Biochemist: The target is a Brevibacterium protein-tyrosine-phosphatase: MSAQADSRQATETGEVSIVFVCTGNICRSAMAERIAAAELSDLPVHIDSAGISDEEHGNPIDPRAARVLTERGYDTAGHAARELTLDWLASRDIAIVMTERHRQATERLLESVPEAERPEVRMLRSYDPACAGASGADLDVFDPWYGDQAGFYETYDMITAALPGIRAAVEERR

Our first working design is a 66-residue minibinder: GISEEEMVQEYLRRYLSEFVIYVRHVARKEGKPEPTEEEIEEVLKEFAKTRDGKELKEMIEELLGR

Folding the sequences together gives this model.
Amino acid sequence: MSAQADSRQATETGEVSIVFVCTGNICRSAMAERIAAAELSDLPVHIDSAGISDEEHGNPIDPRAARVLTERGYDTAGHAARELTLDWLASRDIAIVMTERHRQATERLLESVPEAERPEVRMLRSYDPACAGASGADLDVFDPWYGDQAGFYETYDMITAALPGIRAAVEERR
Amino acid sequence: GISEEEMVQEYLRRYLSEFVIYVRHVARKEGKPEPTEEEIEEVLKEFAKTRDGKELKEMIEELLGR
Repeated sequence: MSAQADSRQATETGEVSIVFVCTGNICRSAMAERIAAAELSDLPVHIDSAGISDEEHGNPIDPRAARVLTERGYDTAGHAARELTLDWLASRDIAIVMTERHRQATERLLESVPEAERPEVRMLRSYDPACAGASGADLDVFDPWYGDQAGFYETYDMITAALPGIRAAVEERR
Repeated sequence: GISEEEMVQEYLRRYLSEFVIYVRHVARKEGKPEPTEEEIEEVLKEFAKTRDGKELKEMIEELLGR
């Protein structure tokens, strides 16, 4: 079973639906999906992830990201990177994006959707209490692809620091 | 089909913002002054032409004064 089976399934089941968004869907958003799916499994939540680009279409989680996930006990199997579509995005309750550029691209995609029907679009680090008062590009999660393994541990830390805020947001929607 | 210049410009359109974020992160982490966007862009232009990962790493290190 894959997260790609039904883009509208979460709304029909009464779950809160979340999509994590980055560029290629093999590093940042793929990690966030696997971590959040495990850590929020006690809540009625549906979690998937996508990229704003199709450049990595069908590819698994980056091996360096997979190493971090595996060491921390998270499942990495079965991931196939894919590009976010308007129908998919519009069917979600919350889109959690990694950078200001991702936020702008996501909101541009939603321009044809009535404002009252749009998902909430939030930067990942806006959920991190240590980032209180920060906005825009100050909340960016850098792309670890250009660096070494250390950057993937940094990405993991940013995601886990945001989990309490994400949990609270899901609970508020119940 | 497309010229080298057109290929480089398309590469920049797709990747420059992510690369700027990455370079600035490294600079901040190492306590170095952040390069200008123009300086960072020149590094990425060269990488787009050569696709040489070792050269890219060396250019970033030189840009940051390592």

Where do they meet?

Structural biologist: The binder's first helix lies across target loops and helices, spanning acidic Glu55, basic Arg28, aromatic Phe142 and Tyr146, and acidic Glu154. All structures and binding outcomes here are computed predictions, not measurements.

Biochemist: Does R14E/Y15F improve recognition of the target?

Structural biologist: No, predicted recognition worsens. Binder Arg14 forms a salt bridge with target Glu55, which binder Tyr15 also hydrogen-bonds. The variant has no reliable pose, but reversing the charge and removing the hydroxyl probably costs both links.

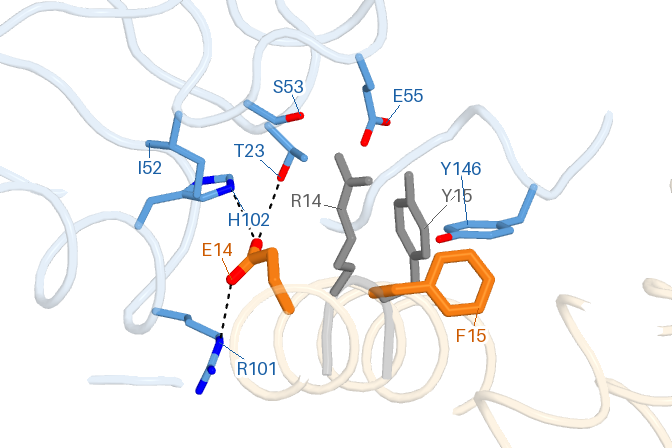
R14E/Y15F, with old side chains gray, new ones orange, and target residues including Ser53 and Glu55 blue. Here and below, any dashes link polar atoms that lie close in one sampled model; the text follows the consensus of the predictions, so the two can differ.

Biochemist: Does Y15K/F19M hold on as well as the working design?

Structural biologist: No, it is predicted to hold less well. Binder Lys15 gains a salt bridge to target Glu55 and a backbone hydrogen bond with target Tyr146, which binder Met19 and now Glu18 also touch. These contacts may not compensate for the lost aromatic rings.

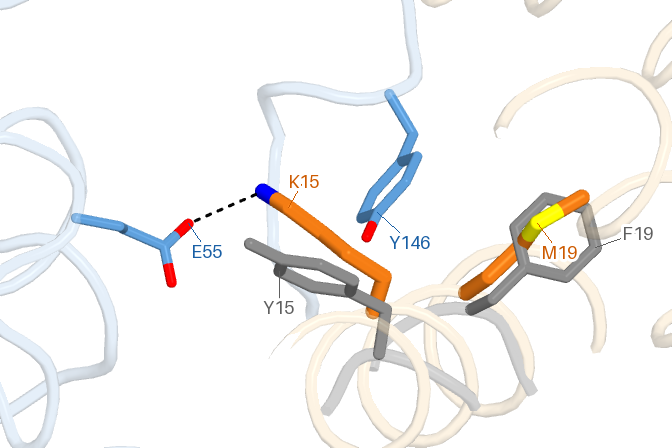
Y15K/F19M beside target Glu55 and Tyr146.

Biochemist: What's the binding outcome of R14H/F19S?

Structural biologist: A predicted reduction, with the placement uncertain. Shorter, mostly neutral histidine probably cannot reproduce arginine's bonds to target Ser53 and Glu55, and serine offers target Tyr146 much less surface than phenylalanine.

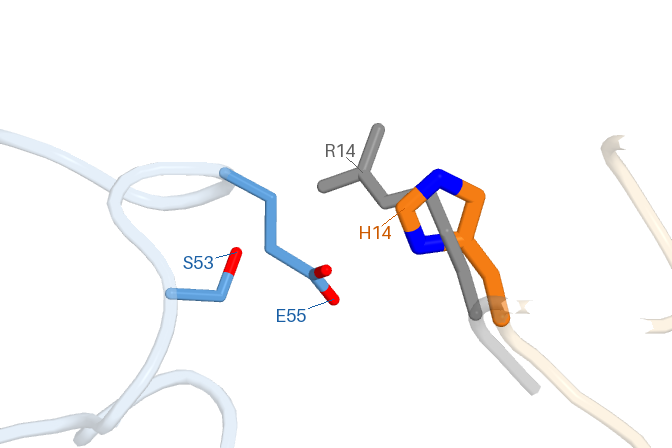
R14H beside target Ser53 and Glu55.

Biochemist: Which way does binding move with E18Q/H25Y?

Structural biologist: Sharply downward, in the prediction. Binder Glu18 pairs with target Arg28 and hydrogen-bonds target Thr23 and His102, while binder His25 rests on target Phe142 and hydrogen-bonds target Glu154. The new contacts are unclear, but glutamine lacks the charge and tyrosine may be too bulky.

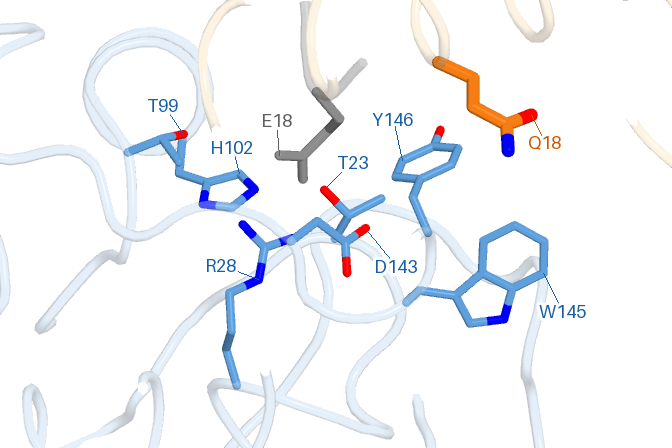
E18Q overlaid on the working design's pose, near target Thr23, Arg28 and His102.

Biochemist: Give me a call on S17Q/I21Y: keep, cut, or indifferent?

Structural biologist: Cut; predicted binding is far worse. Binder Ser17 lies against target Arg101, and binder Ile21 nestles among target Thr99, Asp140 and Phe142. Larger side chains may crowd this stretch, though no dependable pose confirms it.

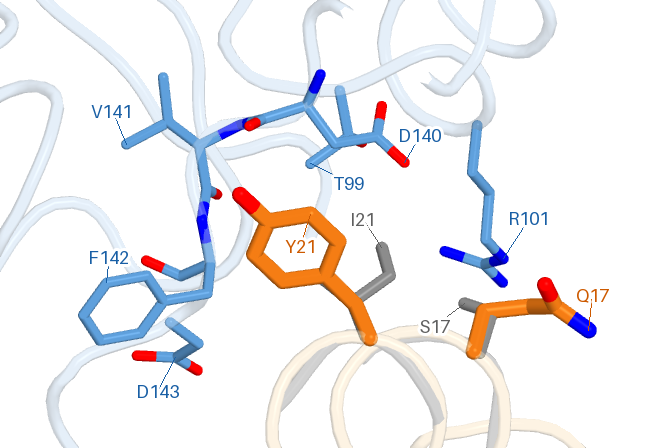
S17Q/I21Y overlaid on the working design's pose, near target Thr99, Arg101, Asp140 and Phe142.

Biochemist: How does Y22F/K29Y alter the interaction?

Structural biologist: The modelled interaction is greatly diminished, and its geometry uncertain. Binder Tyr22 contacts target Phe142, Tyr146 and Gly147, and binder Lys29 forms a salt bridge with target Glu154. Losing the hydroxyl at 22, the charge at 29, or both could be responsible.

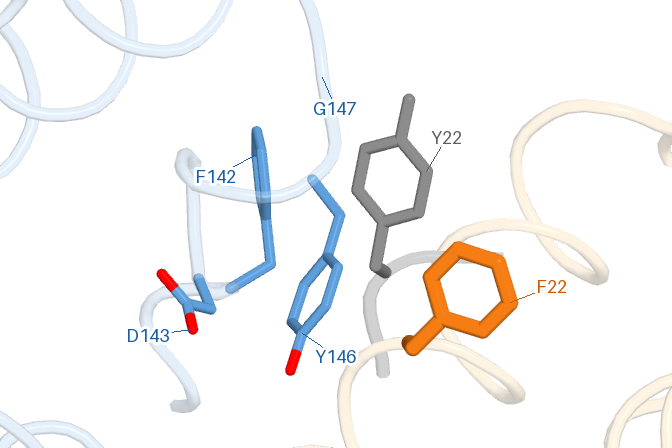
Y22F beside target Phe142, Tyr146 and Gly147.

Biochemist: Does R14H/F19M confer better recognition?

Structural biologist: No, predicted recognition worsens, with no settled pose. Methionine is more hydrophobic than the earlier serine, yet this pairing also falls short. The shared loss of arginine near target Glu55, or of the ring against target Tyr146, may explain both.

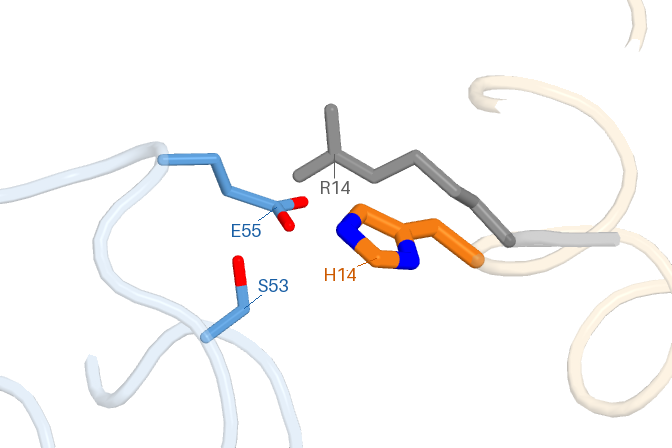
R14H near target Ser53 and Glu55.

Biochemist: Does E18F/H25R hold on as well as the working design?

Structural biologist: No, its predicted hold is far weaker. Its placement is unresolved, but phenylalanine cannot form a salt bridge with target Arg28, and arginine may fit against target Phe142 less neatly than histidine.

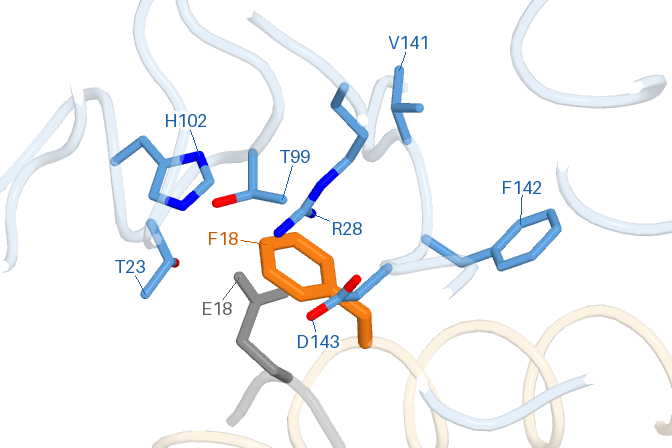
E18F overlaid on the working design's pose, near target Thr23, Arg28 and Asp143.

Biochemist: What's the outcome of Y22V/H25I?

Structural biologist: A large predicted reduction. Both original rings lean on target Phe142. No trustworthy pose emerges, but branched aliphatic replacements probably cover it poorly, and isoleucine's side chain cannot hydrogen-bond target Glu154.

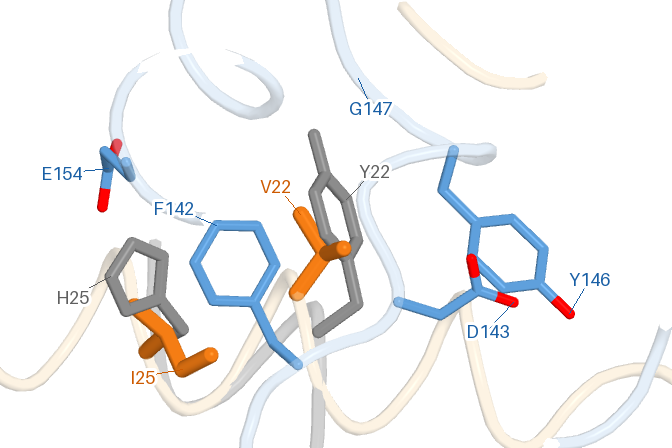
Y22V/H25I overlaid on the working design's pose, near target Phe142, Tyr146 and Glu154.

Biochemist: In which direction does H25Y/K29R shift binding?

Structural biologist: Downward: predicted binding deteriorates. Both original residues engage target Glu154. A ring and a positive charge survive, so shape and reach may matter too, although the new arrangement is uncertain.

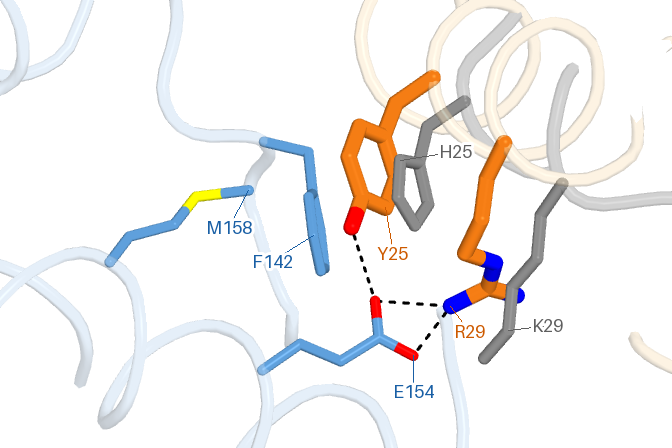
H25Y/K29R beside target Phe142, Glu154 and Met158.

Biochemist: Keep, cut, or indifferent on E18W/F19Y?

Structural biologist: Cut; computed binding worsens greatly, leaving no clear pose. Tryptophan would put uncharged bulk where the binder's acid meets target Arg28. Any effect of the added hydroxyl near target Tyr146 cannot be separated from that.

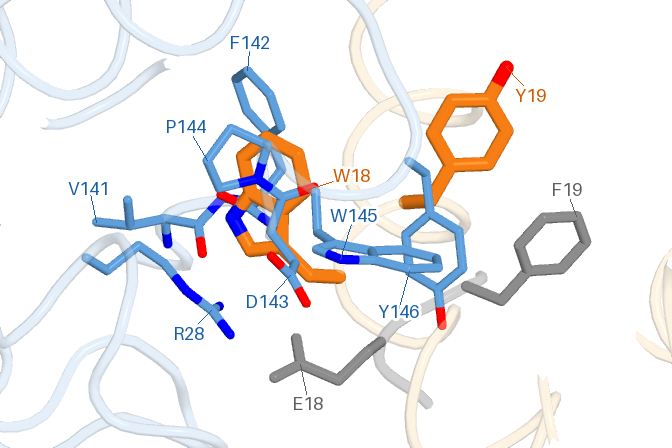
E18W/F19Y overlaid on the working design's pose, near target Arg28, Asp143 and Tyr146.

Biochemist: How does Y22E/K29D change the interaction?

Structural biologist: It is predicted to be much diminished. Without a reliable pose, I can only infer that glutamate forfeits aromatic packing with target Phe142 and Tyr146, while aspartate repels target Glu154, which lysine attracts.

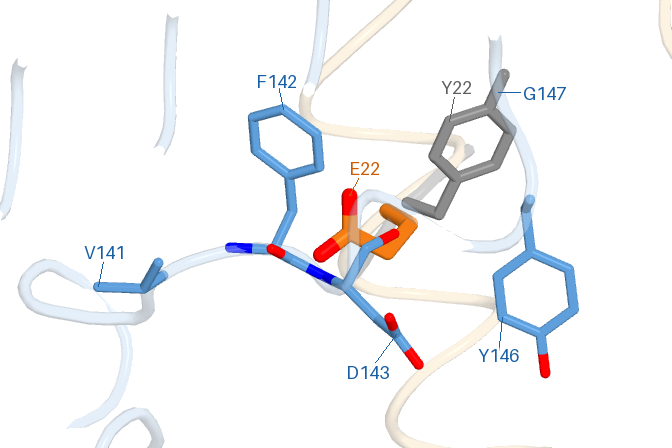
Y22E overlaid on the working design's pose, near target Phe142, Tyr146 and Gly147.

Biochemist: Does E18D/G53K improve recognition?

Structural biologist: Yes, predicted recognition improves greatly, and this becomes the working design. Binder Asp18 keeps the bonds to target Thr23 and Arg28, loses the one to target His102, and stays near like-charged target Asp143. In the binder's third helix, Lys53 lies against target Trp145, where glycine has no steady contact. Binder Arg13 also gains a backbone hydrogen bond with target Arg101. The shorter acid, the added packing, or both may help.

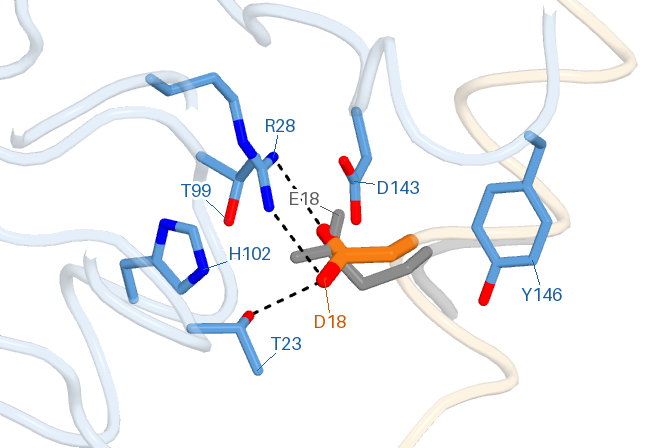
E18D beside target Thr23, Arg28, His102 and Asp143.

Biochemist: With Y15H/K32R added, does it hold on as well as before?

Structural biologist: Yes, and even better in the prediction, so both join the working design. Binder His15 touches and hydrogen-bonds target Glu55 as tyrosine does, and binder Arg14 now packs there too. Binder loop position 32 makes no lasting contact either way. The smaller ring may let Arg14 settle closer, but neither substitution is tested alone.

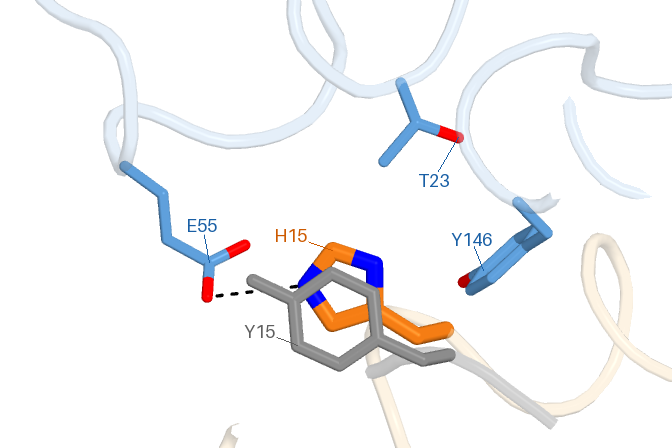
Y15H beside target Thr23, Glu55 and Tyr146.

Biochemist: What's the binding outcome of R14K/H15R?

Structural biologist: A predicted reduction. In the working design, Arg14 forms salt bridges with target Asp54 and Glu55; lysine keeps only the former and touches target Ser53. Binder Arg15 pairs with target Glu55 and Asp143, but these new salt bridges apparently cannot replace the earlier fit.

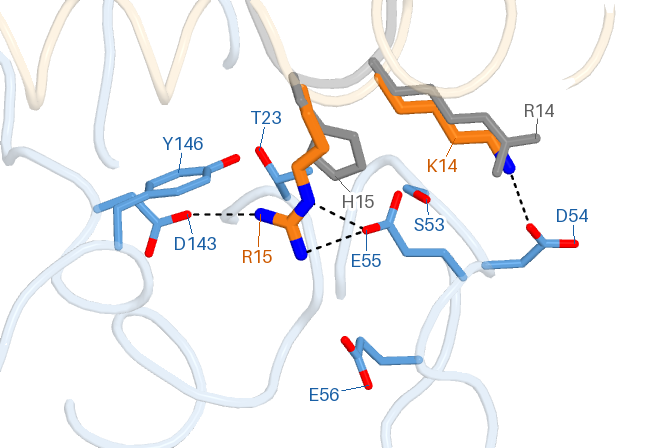
R14K/H15R beside target Ser53, Asp54, Glu55 and Asp143.

Biochemist: Which way does Q9D/G65R move binding?

Structural biologist: Neither way: predicted binding is about the same, so the working design stands. Binder positions 9, in the first helix, and 65, in a loop, make no persistent target contact before or after. Binder Arg13 loses its like-charge approach to target Arg101, without evident benefit.

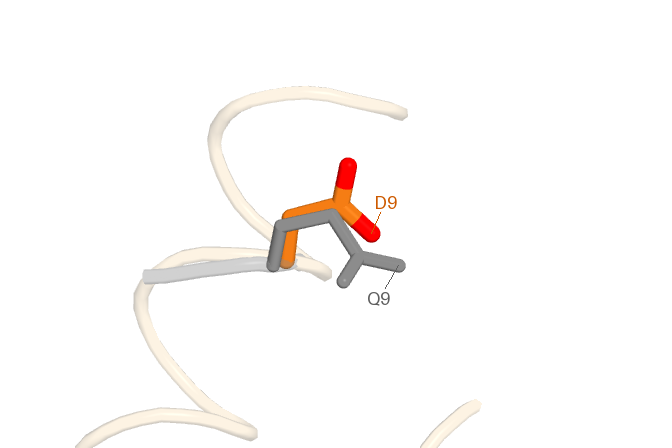
Q9D, with no target residue close enough to draw.

Biochemist: Which design comes out best overall?

Structural biologist: Y15H/E18D/K32R/G53K, with a confidently modelled interface and far better predicted binding than the start: GISEEEMVQEYLRRHLSDFVIYVRHVARKEGRPEPTEEEIEEVLKEFAKTRDKKELKEMIEELLGR

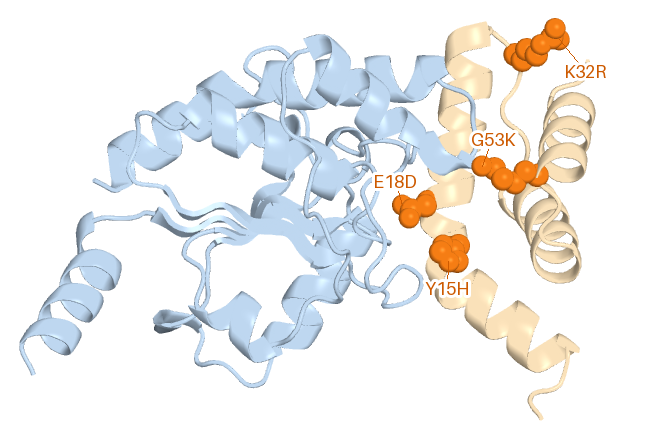
The whole final complex, with the target pale blue, the binder pale orange, and side chains differing from the start as orange spheres.

Biochemist: So what does this target want from a binder?

Structural biologist: Substitutions come in pairs here, so individual preferences are inferences. The predictions favor an acid at binder position 18, aspartate in the best design, facing target Arg28 and Thr23. They favor binder Arg14 and His15 at target Glu55, compact Ser17 and Ile21 mid-helix, and the binder's Phe19, Tyr22 and His25 rings across target Tyr146 and Phe142. Binder Lys29 supplies charge for target Glu154, and binder Lys53 a long side chain for target Trp145.

They argue against removing the charge at binder position 18, enlarging 17 and 21 together, stripping the rings, or placing acids opposite target Glu55 and Glu154. Even substitutions that keep a charge or add a salt bridge can accompany weaker predicted binding.